Student: The target is a type II toxin-antitoxin system HicB family antitoxin from the Parcubacteria group: MTKLKFTTKLPVSIFKEGEYFIAHTPALDISTSGDTYDEVRKRFREVVEIFFEETVRKGTLEEVLREFGWTRVRKQWMPPVVISHEPQEVRIAIPA

The starting antibody Fv, numbered sequentially along each chain, is: VH: QVQLQQSGPRLVRPSQTLSLTCAISGDSITNEFYYWSWIRQSPSRGLEWLGRTILLFGWGNDYAVSVKSRITVNPDTSRNQFTLQLNSVTPEDTALYYCARLSLSSGEYRYAFDYWGQGTLVTVSS VL: QSALTQPASVSGSPGQSITISCTGTSSDIGADDYVSWYQQHPDKAPKVLLYEVSKRASGVSSRFSGSKSGNTASLTISGLQAEDQADYHCSSLTSNGDIVFGGGTKLTVL

Co-folded model of the target and the binder:
Amino acid sequence: MTKLKFTTKLPVSIFKEGEYFIAHTPALDISTSGDTYDEVRKRFREVVEIFFEETVRKGTLEEVLREFGWTRVRKQWMPPVVISHEPQEVRIAIPA
Amino acid sequence: QVQLQQSGPRLVRPSQTLSLTCAISGDSITNEFYYWSWIRQSPSRGLEWLGRTILLFGWGNDYAVSVKSRITVNPDTSRNQFTLQLNSVTPEDTALYYCARLSLSSGEYRYAFDYWGQGTLVTVSS
Amino acid sequence: QSALTQPASVSGSPGQSITISCTGTSSDIGADDYVSWYQQHPDKAPKVLLYEVSKRASGVSSRFSGSKSGNTASLTISGLQAEDQADYHCSSLTSNGDIVFGGGTKLTVL
Repeated sequence: MTKLKFTTKLPVSIFKEGEYFIAHTPALDISTSGDTYDEVRKRFREVVEIFFEETVRKGTLEEVLREFGWTRVRKQWMPPVVISHEPQEVRIAIPA
Repeated sequence: QVQLQQSGPRLVRPSQTLSLTCAISGDSITNEFYYWSWIRQSPSRGLEWLGRTILLFGWGNDYAVSVKSRITVNPDTSRNQFTLQLNSVTPEDTALYYCARLSLSSGEYRYAFDYWGQGTLVTVSS
Repeated sequence: QSALTQPASVSGSPGQSITISCTGTSSDIGADDYVSWYQQHPDKAPKVLLYEVSKRASGVSSRFSGSKSGNTASLTISGLQAEDQADYHCSSLTSNGDIVFGGGTKLTVL
């Protein structure tokens, strides 16, 4: 059976944690790590591919995507729309 | 080098719980590209996949229908190991038990068990 | 009783070729190309030989080859050697994501 491919764009934050790069998407609550910026981007694409393949195979794709706020439009799954990404100032009292 | 080291009791009485541990070295149980699996082997049934755990996605565990009501696989990230608990055992659960790693990565032996533990023969007998 | 059917035993003489079959259904062998083969010597854990039907694991001799047609996968060992005497197991990813195994085949080298 020929597999159909589709392309989607996910909001991804890439940051450094110690000596590793971390890629995370809130759209699926998925993270991965890598030793370099290029590596973590490659691993992120692979883990998202695995997510879709495994959830399709398990028959849980619709349940999981709806739980993360995805919607279905014309038989295609659309990720949640990112409205903003902005810093927030928070005043925190810490005992001295 | 990835190694899987098994431990646990080899004799279990009927109706009790079989409990085995698989310790991982050279890799992390939190690695998002691997299922961590339990497989058993008997002369009458050959190799039989029992279940698996993966910490990616929060998916929980998958279990074979034949044991689903009695099995639990628990990851332990602090000790880098995972355990098998099989409740209410009978003599039919007598087998050689293996833990094994299943790779999901296209750069490896995808959907094959590339590393196996040494095996633990568990006898269920009065 | 295993989900995949293998012959219980196969024998051959040194230098010959043998083939071990692994037959399942459209929900396992026939669903996708994730069939693996394992070699198991006495008192040892299984060791991966082939994955994705025909790809050889690192260090595995080209004497080992795999193929698939419909719901049947095959392992062929050419130039049979004494050390090939072992049990051979097939496995398949199912359409539901489970892994199933064959019953195993004992290869005797005469």

Tutor: All structures and binding effects here are computed, not measured.

Student: Does VH F33H + VL N96W tend to improve or spoil binding?

Tutor: It is predicted to spoil it badly. VH F33 lies against R43, E46, V47 and I50 on a target helix, while VL N96 only grazes target R57 and K58. The candidate has no reliable pose, but histidine may be too polar for that partly hydrophobic patch. The starting design stays.

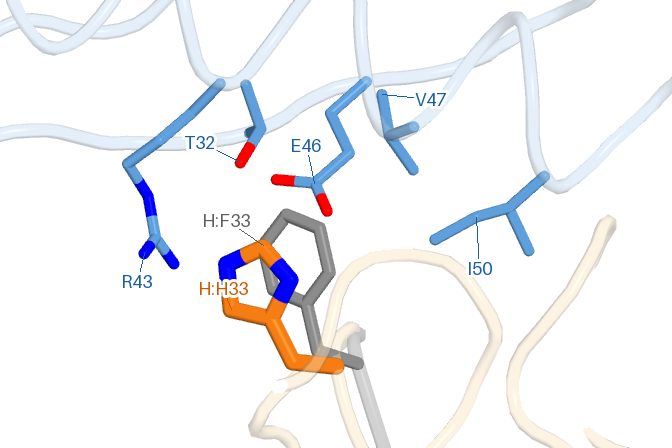
VH F33H overlaid on the earlier pose, with the old side chain gray, the new one orange and target T32, R43, E46, V47 and I50 blue. Here and below, any dashes link polar atoms that lie close in one sampled model; the discussion ignores those that don't recur across predictions.

Student: Briefly: VH Y35I + VH Y111F and binding?

Tutor: Greatly impaired, in the prediction. Both tyrosines hydrogen-bond to target E54, and VH Y111 also bonds to target R57. The new arrangement is uncertain, but neither replacement has a hydroxyl to make those bonds, which probably matters.

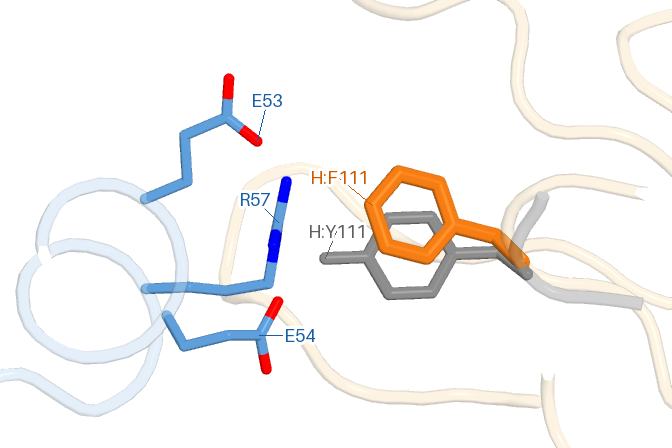
VH Y111F overlaid on the earlier pose, beside target E53, E54 and R57.

Student: Is VH R110K + VL S95D a better binder than the best design so far?

Tutor: No, it is predicted to be far poorer. VH R110 forms a salt bridge with target E53, and VL S95 brushes target R57. Lysine keeps the charge but has less reach, and aspartate adds a negative charge. Without a dependable pose, the cause stays open.

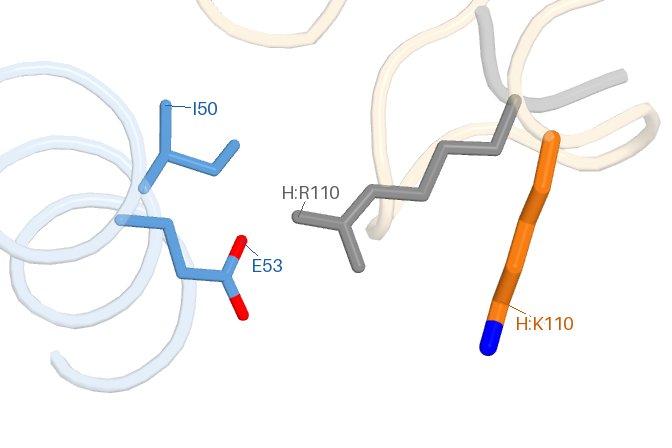
VH R110K with target I50 and E53.

Student: Does VH E32H + VH G107H hurt binding?

Tutor: Yes, predicted binding suffers. VH E32 hydrogen-bonds to target T32 and rests against T32 and V47. Histidine keeps V47 but trades T32 for target I30 and S31, bonding to the S31 backbone. VH position 107 hardly touches target E46 either way. VH L56 and F57 gain contacts, so the contacts don't readily explain the loss.

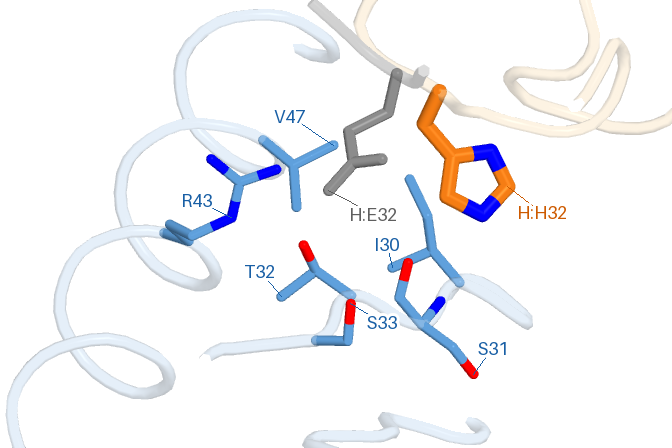
VH E32H with target I30, S31, T32 and V47.

Student: Is the interaction likely to be reinforced by VH E32K + VL D32W?

Tutor: No, it is expected to be undermined. Lysine reverses the charge beside target T32, and tryptophan cannot keep the salt bridge from VL D32 to target R57. Either might contribute, though the new contacts are uncertain.

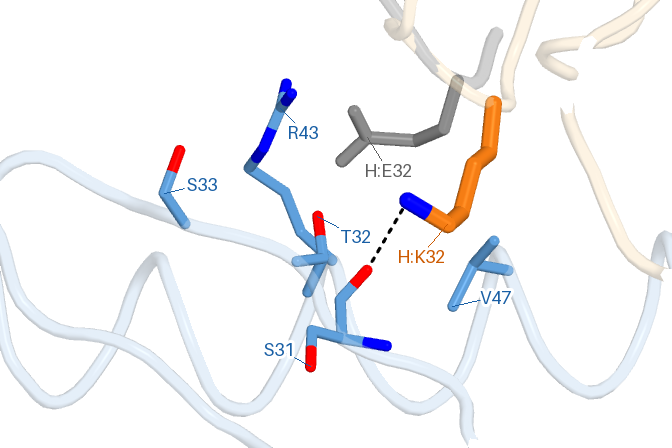
VH E32K with target T32, R43 and V47.

Student: Does VH Y111R + VL T94E tend to help or spoil binding?

Tutor: It spoils modelled binding. VH Y111 lies against target E54 and bonds to both E54 and R57, whereas VL T94 only skims target R57. No trustworthy pose emerges, but arginine may be a poor substitute for an aromatic ring so near another arginine.

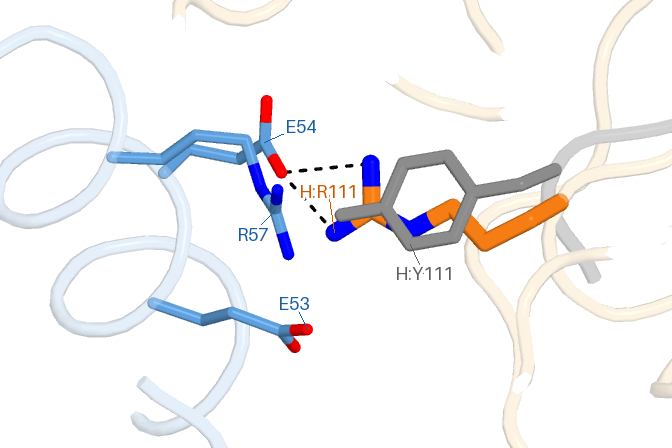
VH Y111R with target E53, E54 and R57.

Student: In short, what does VH E32Y + VL Y34D do to binding?

Tutor: It is predicted to impair it severely. A bulky ring replaces the glutamate bonded to target T32, and an acid replaces a tyrosine at the fringe of target R57. Crowding near T32 is conceivable, but the candidate cannot be placed with confidence.

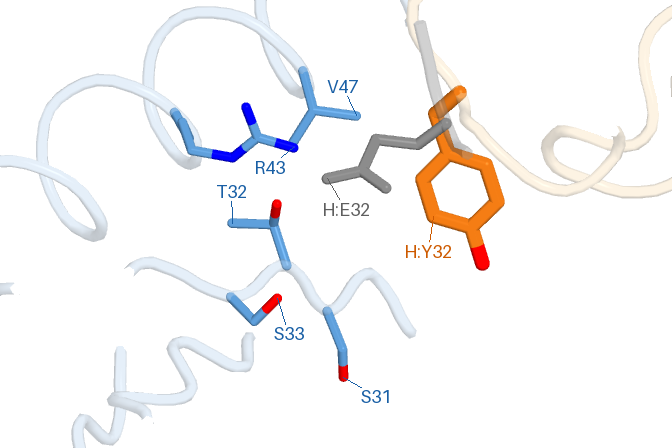
VH E32Y with target T32, R43 and V47.

Student: Does VL D32L + VL S95G bind better than the best design so far?

Tutor: No, they are predicted to be on par. VL L32 gives up the salt bridge to target R57, while VL G95 grazes R57 as serine does. VH Y35 gains a hydrogen bond to target K58, so the bridge seems either dispensable or compensated. The starting design still stands.

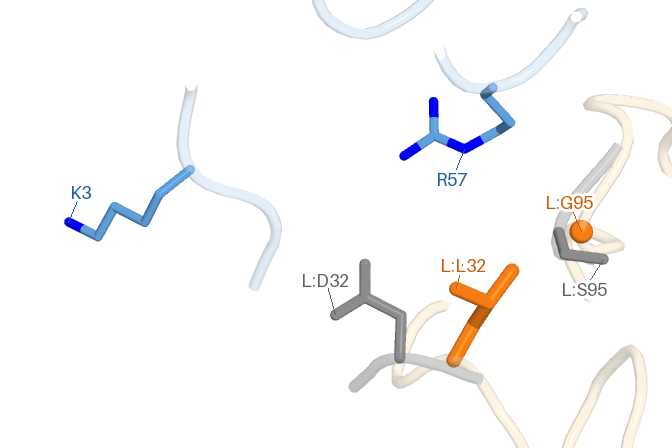
VL D32L + VL S95G with target K3 and R57.

Student: Does VH E32A + VL G97Y hurt binding?

Tutor: Yes, computed binding falls sharply. Alanine cannot make glutamate's hydrogen bond to target T32, and tyrosine adds bulk where VL G97 just reaches target R57. Losing glycine may also strain that loop, though there is no firm pose to show it.

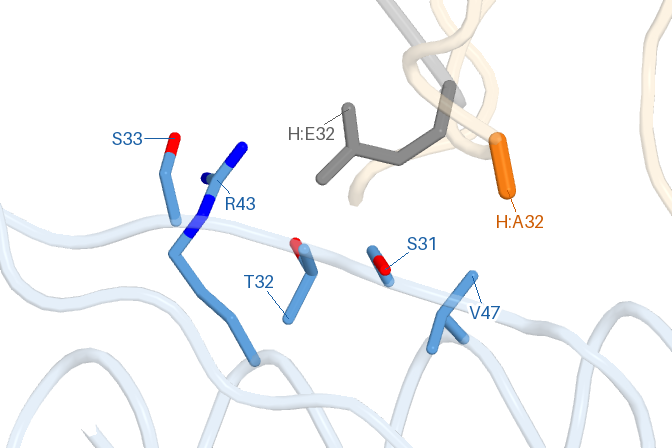
VH E32A with target T32, R43 and V47.

Student: Is VH E32P + VL S95N likely to reinforce the interaction?

Tutor: Yes, the prediction is much stronger binding, and this becomes the best design so far. VH P32 loses the bond to target T32 but stays against target V47, and VL N95 remains marginal at target R57. VH L56 and L104 both gain packing against target E54. Proline restricts the backbone and may hold CDR-H1 in a helpful shape, but neither replacement is tried alone. Both carry forward.

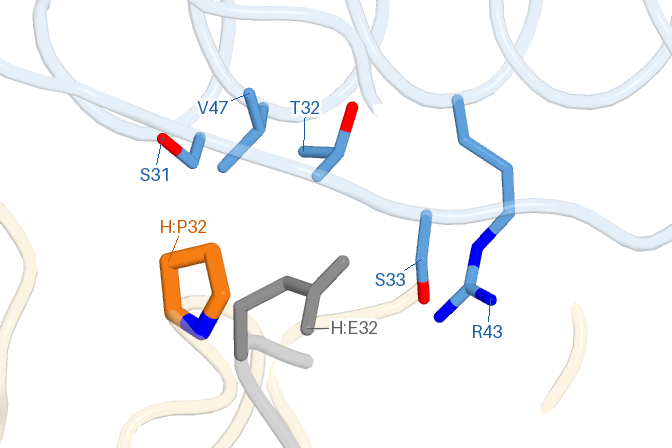
VH E32P with target T32, R43 and V47.

Student: Does adding VH F33M + VH Y35Q tend to improve or spoil binding?

Tutor: It is expected to spoil it badly. VH F33 spans the target helix from R43 to I50, and VH Y35 bonds to target E54. The new pose is unresolved, but flexible side chains may fail to reproduce what these rigid rings hold in place.

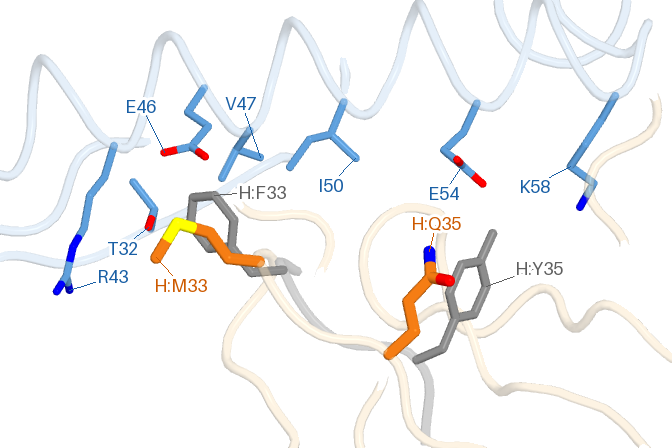
VH F33M + VH Y35Q with target R43, E46, V47, I50 and E54.

Student: Briefly: VH P32V + VL G97Q and binding?

Tutor: Heavily impaired, by the prediction. VH P32 rests on target V47, and VL G97 scarcely meets target R57. Valine is also hydrophobic, so the loss may reflect the special backbone shapes of proline, glycine or both. The new contacts are too uncertain to tell.

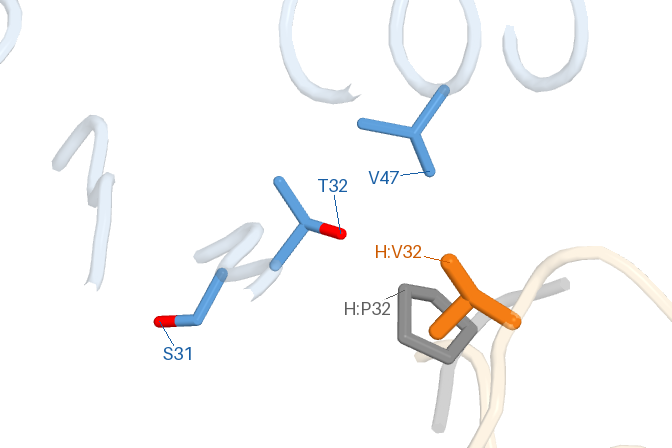
VH P32V with target S31, T32 and V47.

Student: Is the VH G107P + VL L93I version better than the best design so far?

Tutor: No, it is modelled as a far poorer binder. VH G107 only brushes target E46, while VL L93 leans on target R57. Proline could distort CDR-H3, or isoleucine's branching could upset the packing, but no reliable pose separates these ideas.

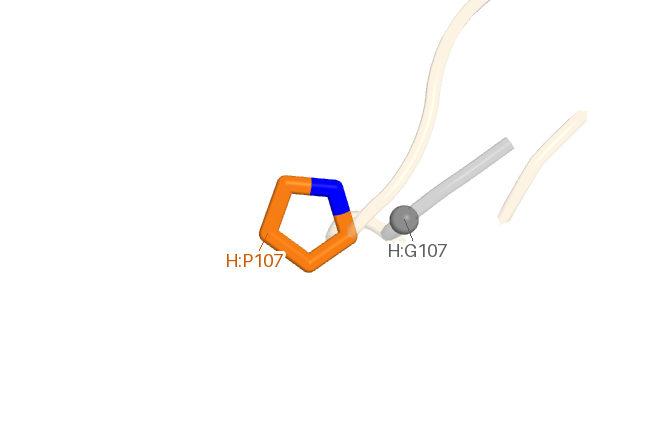
VH G107P overlaid on the earlier pose, with no target residue near enough to draw.

Student: Does VH G58R + VH S105N hurt binding?

Tutor: Yes, it is predicted to. VH G58 grazes target F68, and arginine there gains a salt bridge to target E67. However, VH N105 loses serine's hydrogen bond to target E46, and VH S106 loses its backbone bond to that residue. Packing by VH L56 and F57 also shifts. The losses at E46 may outweigh the new bridge.

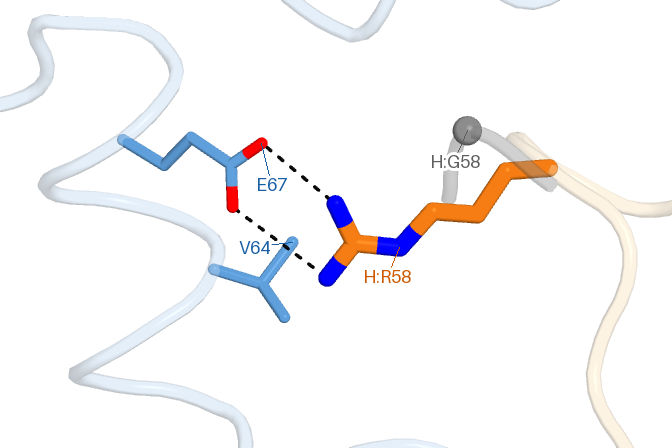
VH G58R with target V64 and E67.

Student: Is the interaction likely to be strengthened by VH F57Y + VL D32Y?

Tutor: No, it is expected to weaken. VH Y57 keeps phenylalanine's contacts with target F51 and T55 but exchanges K58 for V64 and F68. VL Y32 meets target M1 and replaces the salt bridge to target R57 with a hydrogen bond. Meanwhile VH L56, L104 and Y111 all lose packing against target E54, a plausible cause.

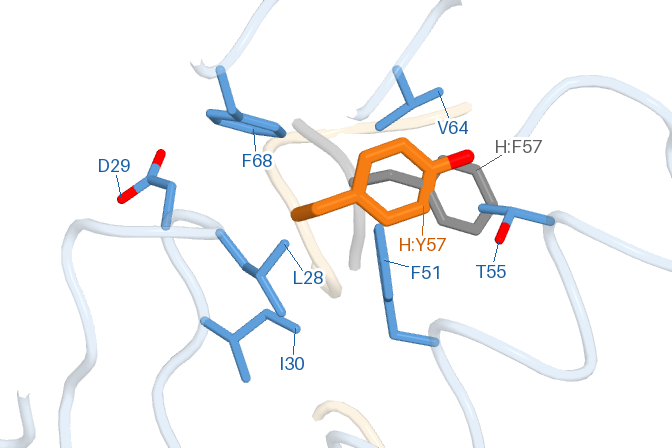
VH F57Y with target F51, T55, V64 and F68.

Student: Does VH I54S + VH L55K tend to improve or spoil binding?

Tutor: It improves predicted binding, and both replacements are kept. Neither original residue holds a steady target contact, nor does VH S54. VH K55, however, forms a salt bridge with target D29 and a hydrogen bond to its backbone. VH L56 moves from target E54 to I30 and V47, while VH F57 picks up target E54. The charge pairing is a likely contributor, though serine's share is unknown.

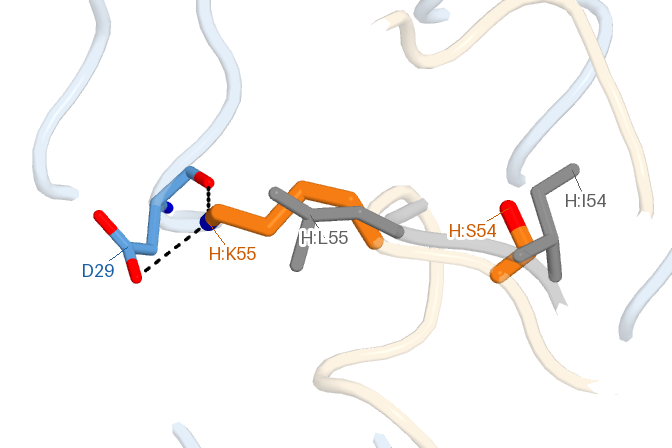
VH I54S + VH L55K with target D29.

Student: Which design is best overall?

Tutor: The one carrying VH E32P + VH I54S + VH L55K + VL S95N. It has a confidently modelled interface and is predicted to bind far better than the start.

Its sequence is: VH: QVQLQQSGPRLVRPSQTLSLTCAISGDSITNPFYYWSWIRQSPSRGLEWLGRTSKLFGWGNDYAVSVKSRITVNPDTSRNQFTLQLNSVTPEDTALYYCARLSLSSGEYRYAFDYWGQGTLVTVSS VL: QSALTQPASVSGSPGQSITISCTGTSSDIGADDYVSWYQQHPDKAPKVLLYEVSKRASGVSSRFSGSKSGNTASLTISGLQAEDQADYHCSSLTNNGDIVFGGGTKLTVL

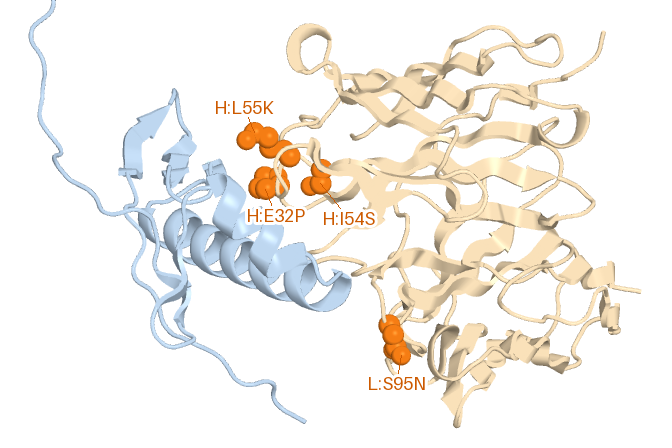
The final complex, with the target pale blue, the binder pale orange and the side chains that differ from the start as orange spheres.

Student: What does this target want from a binder?

Tutor: The predictions favor hydrophobic and aromatic cover for target V47, I50 and F51, supplied by VH P32, F33, L56, F57 and L104. Around that patch they favor hydrogen-bond donors: serines at VH 105 and 106 for target E46, and tyrosines at VH 35 and 111 for target E54. Opposite charges complete the site, pairing VH K55 with target D29, VH R110 with target E53 and VH D62 with target K58. VL L93 rests against target R57, while the VL D32 salt bridge appears optional.

They disfavor candidates that replace VH F33, Y35 or Y111, disturb the bonds to target E46, loosen packing on target E54, or give up VH G107 or VL G97. At VH 32, proline is the only replacement tried that appears in an improved candidate. Since all replacements come in pairs, these preferences for single positions remain inferences.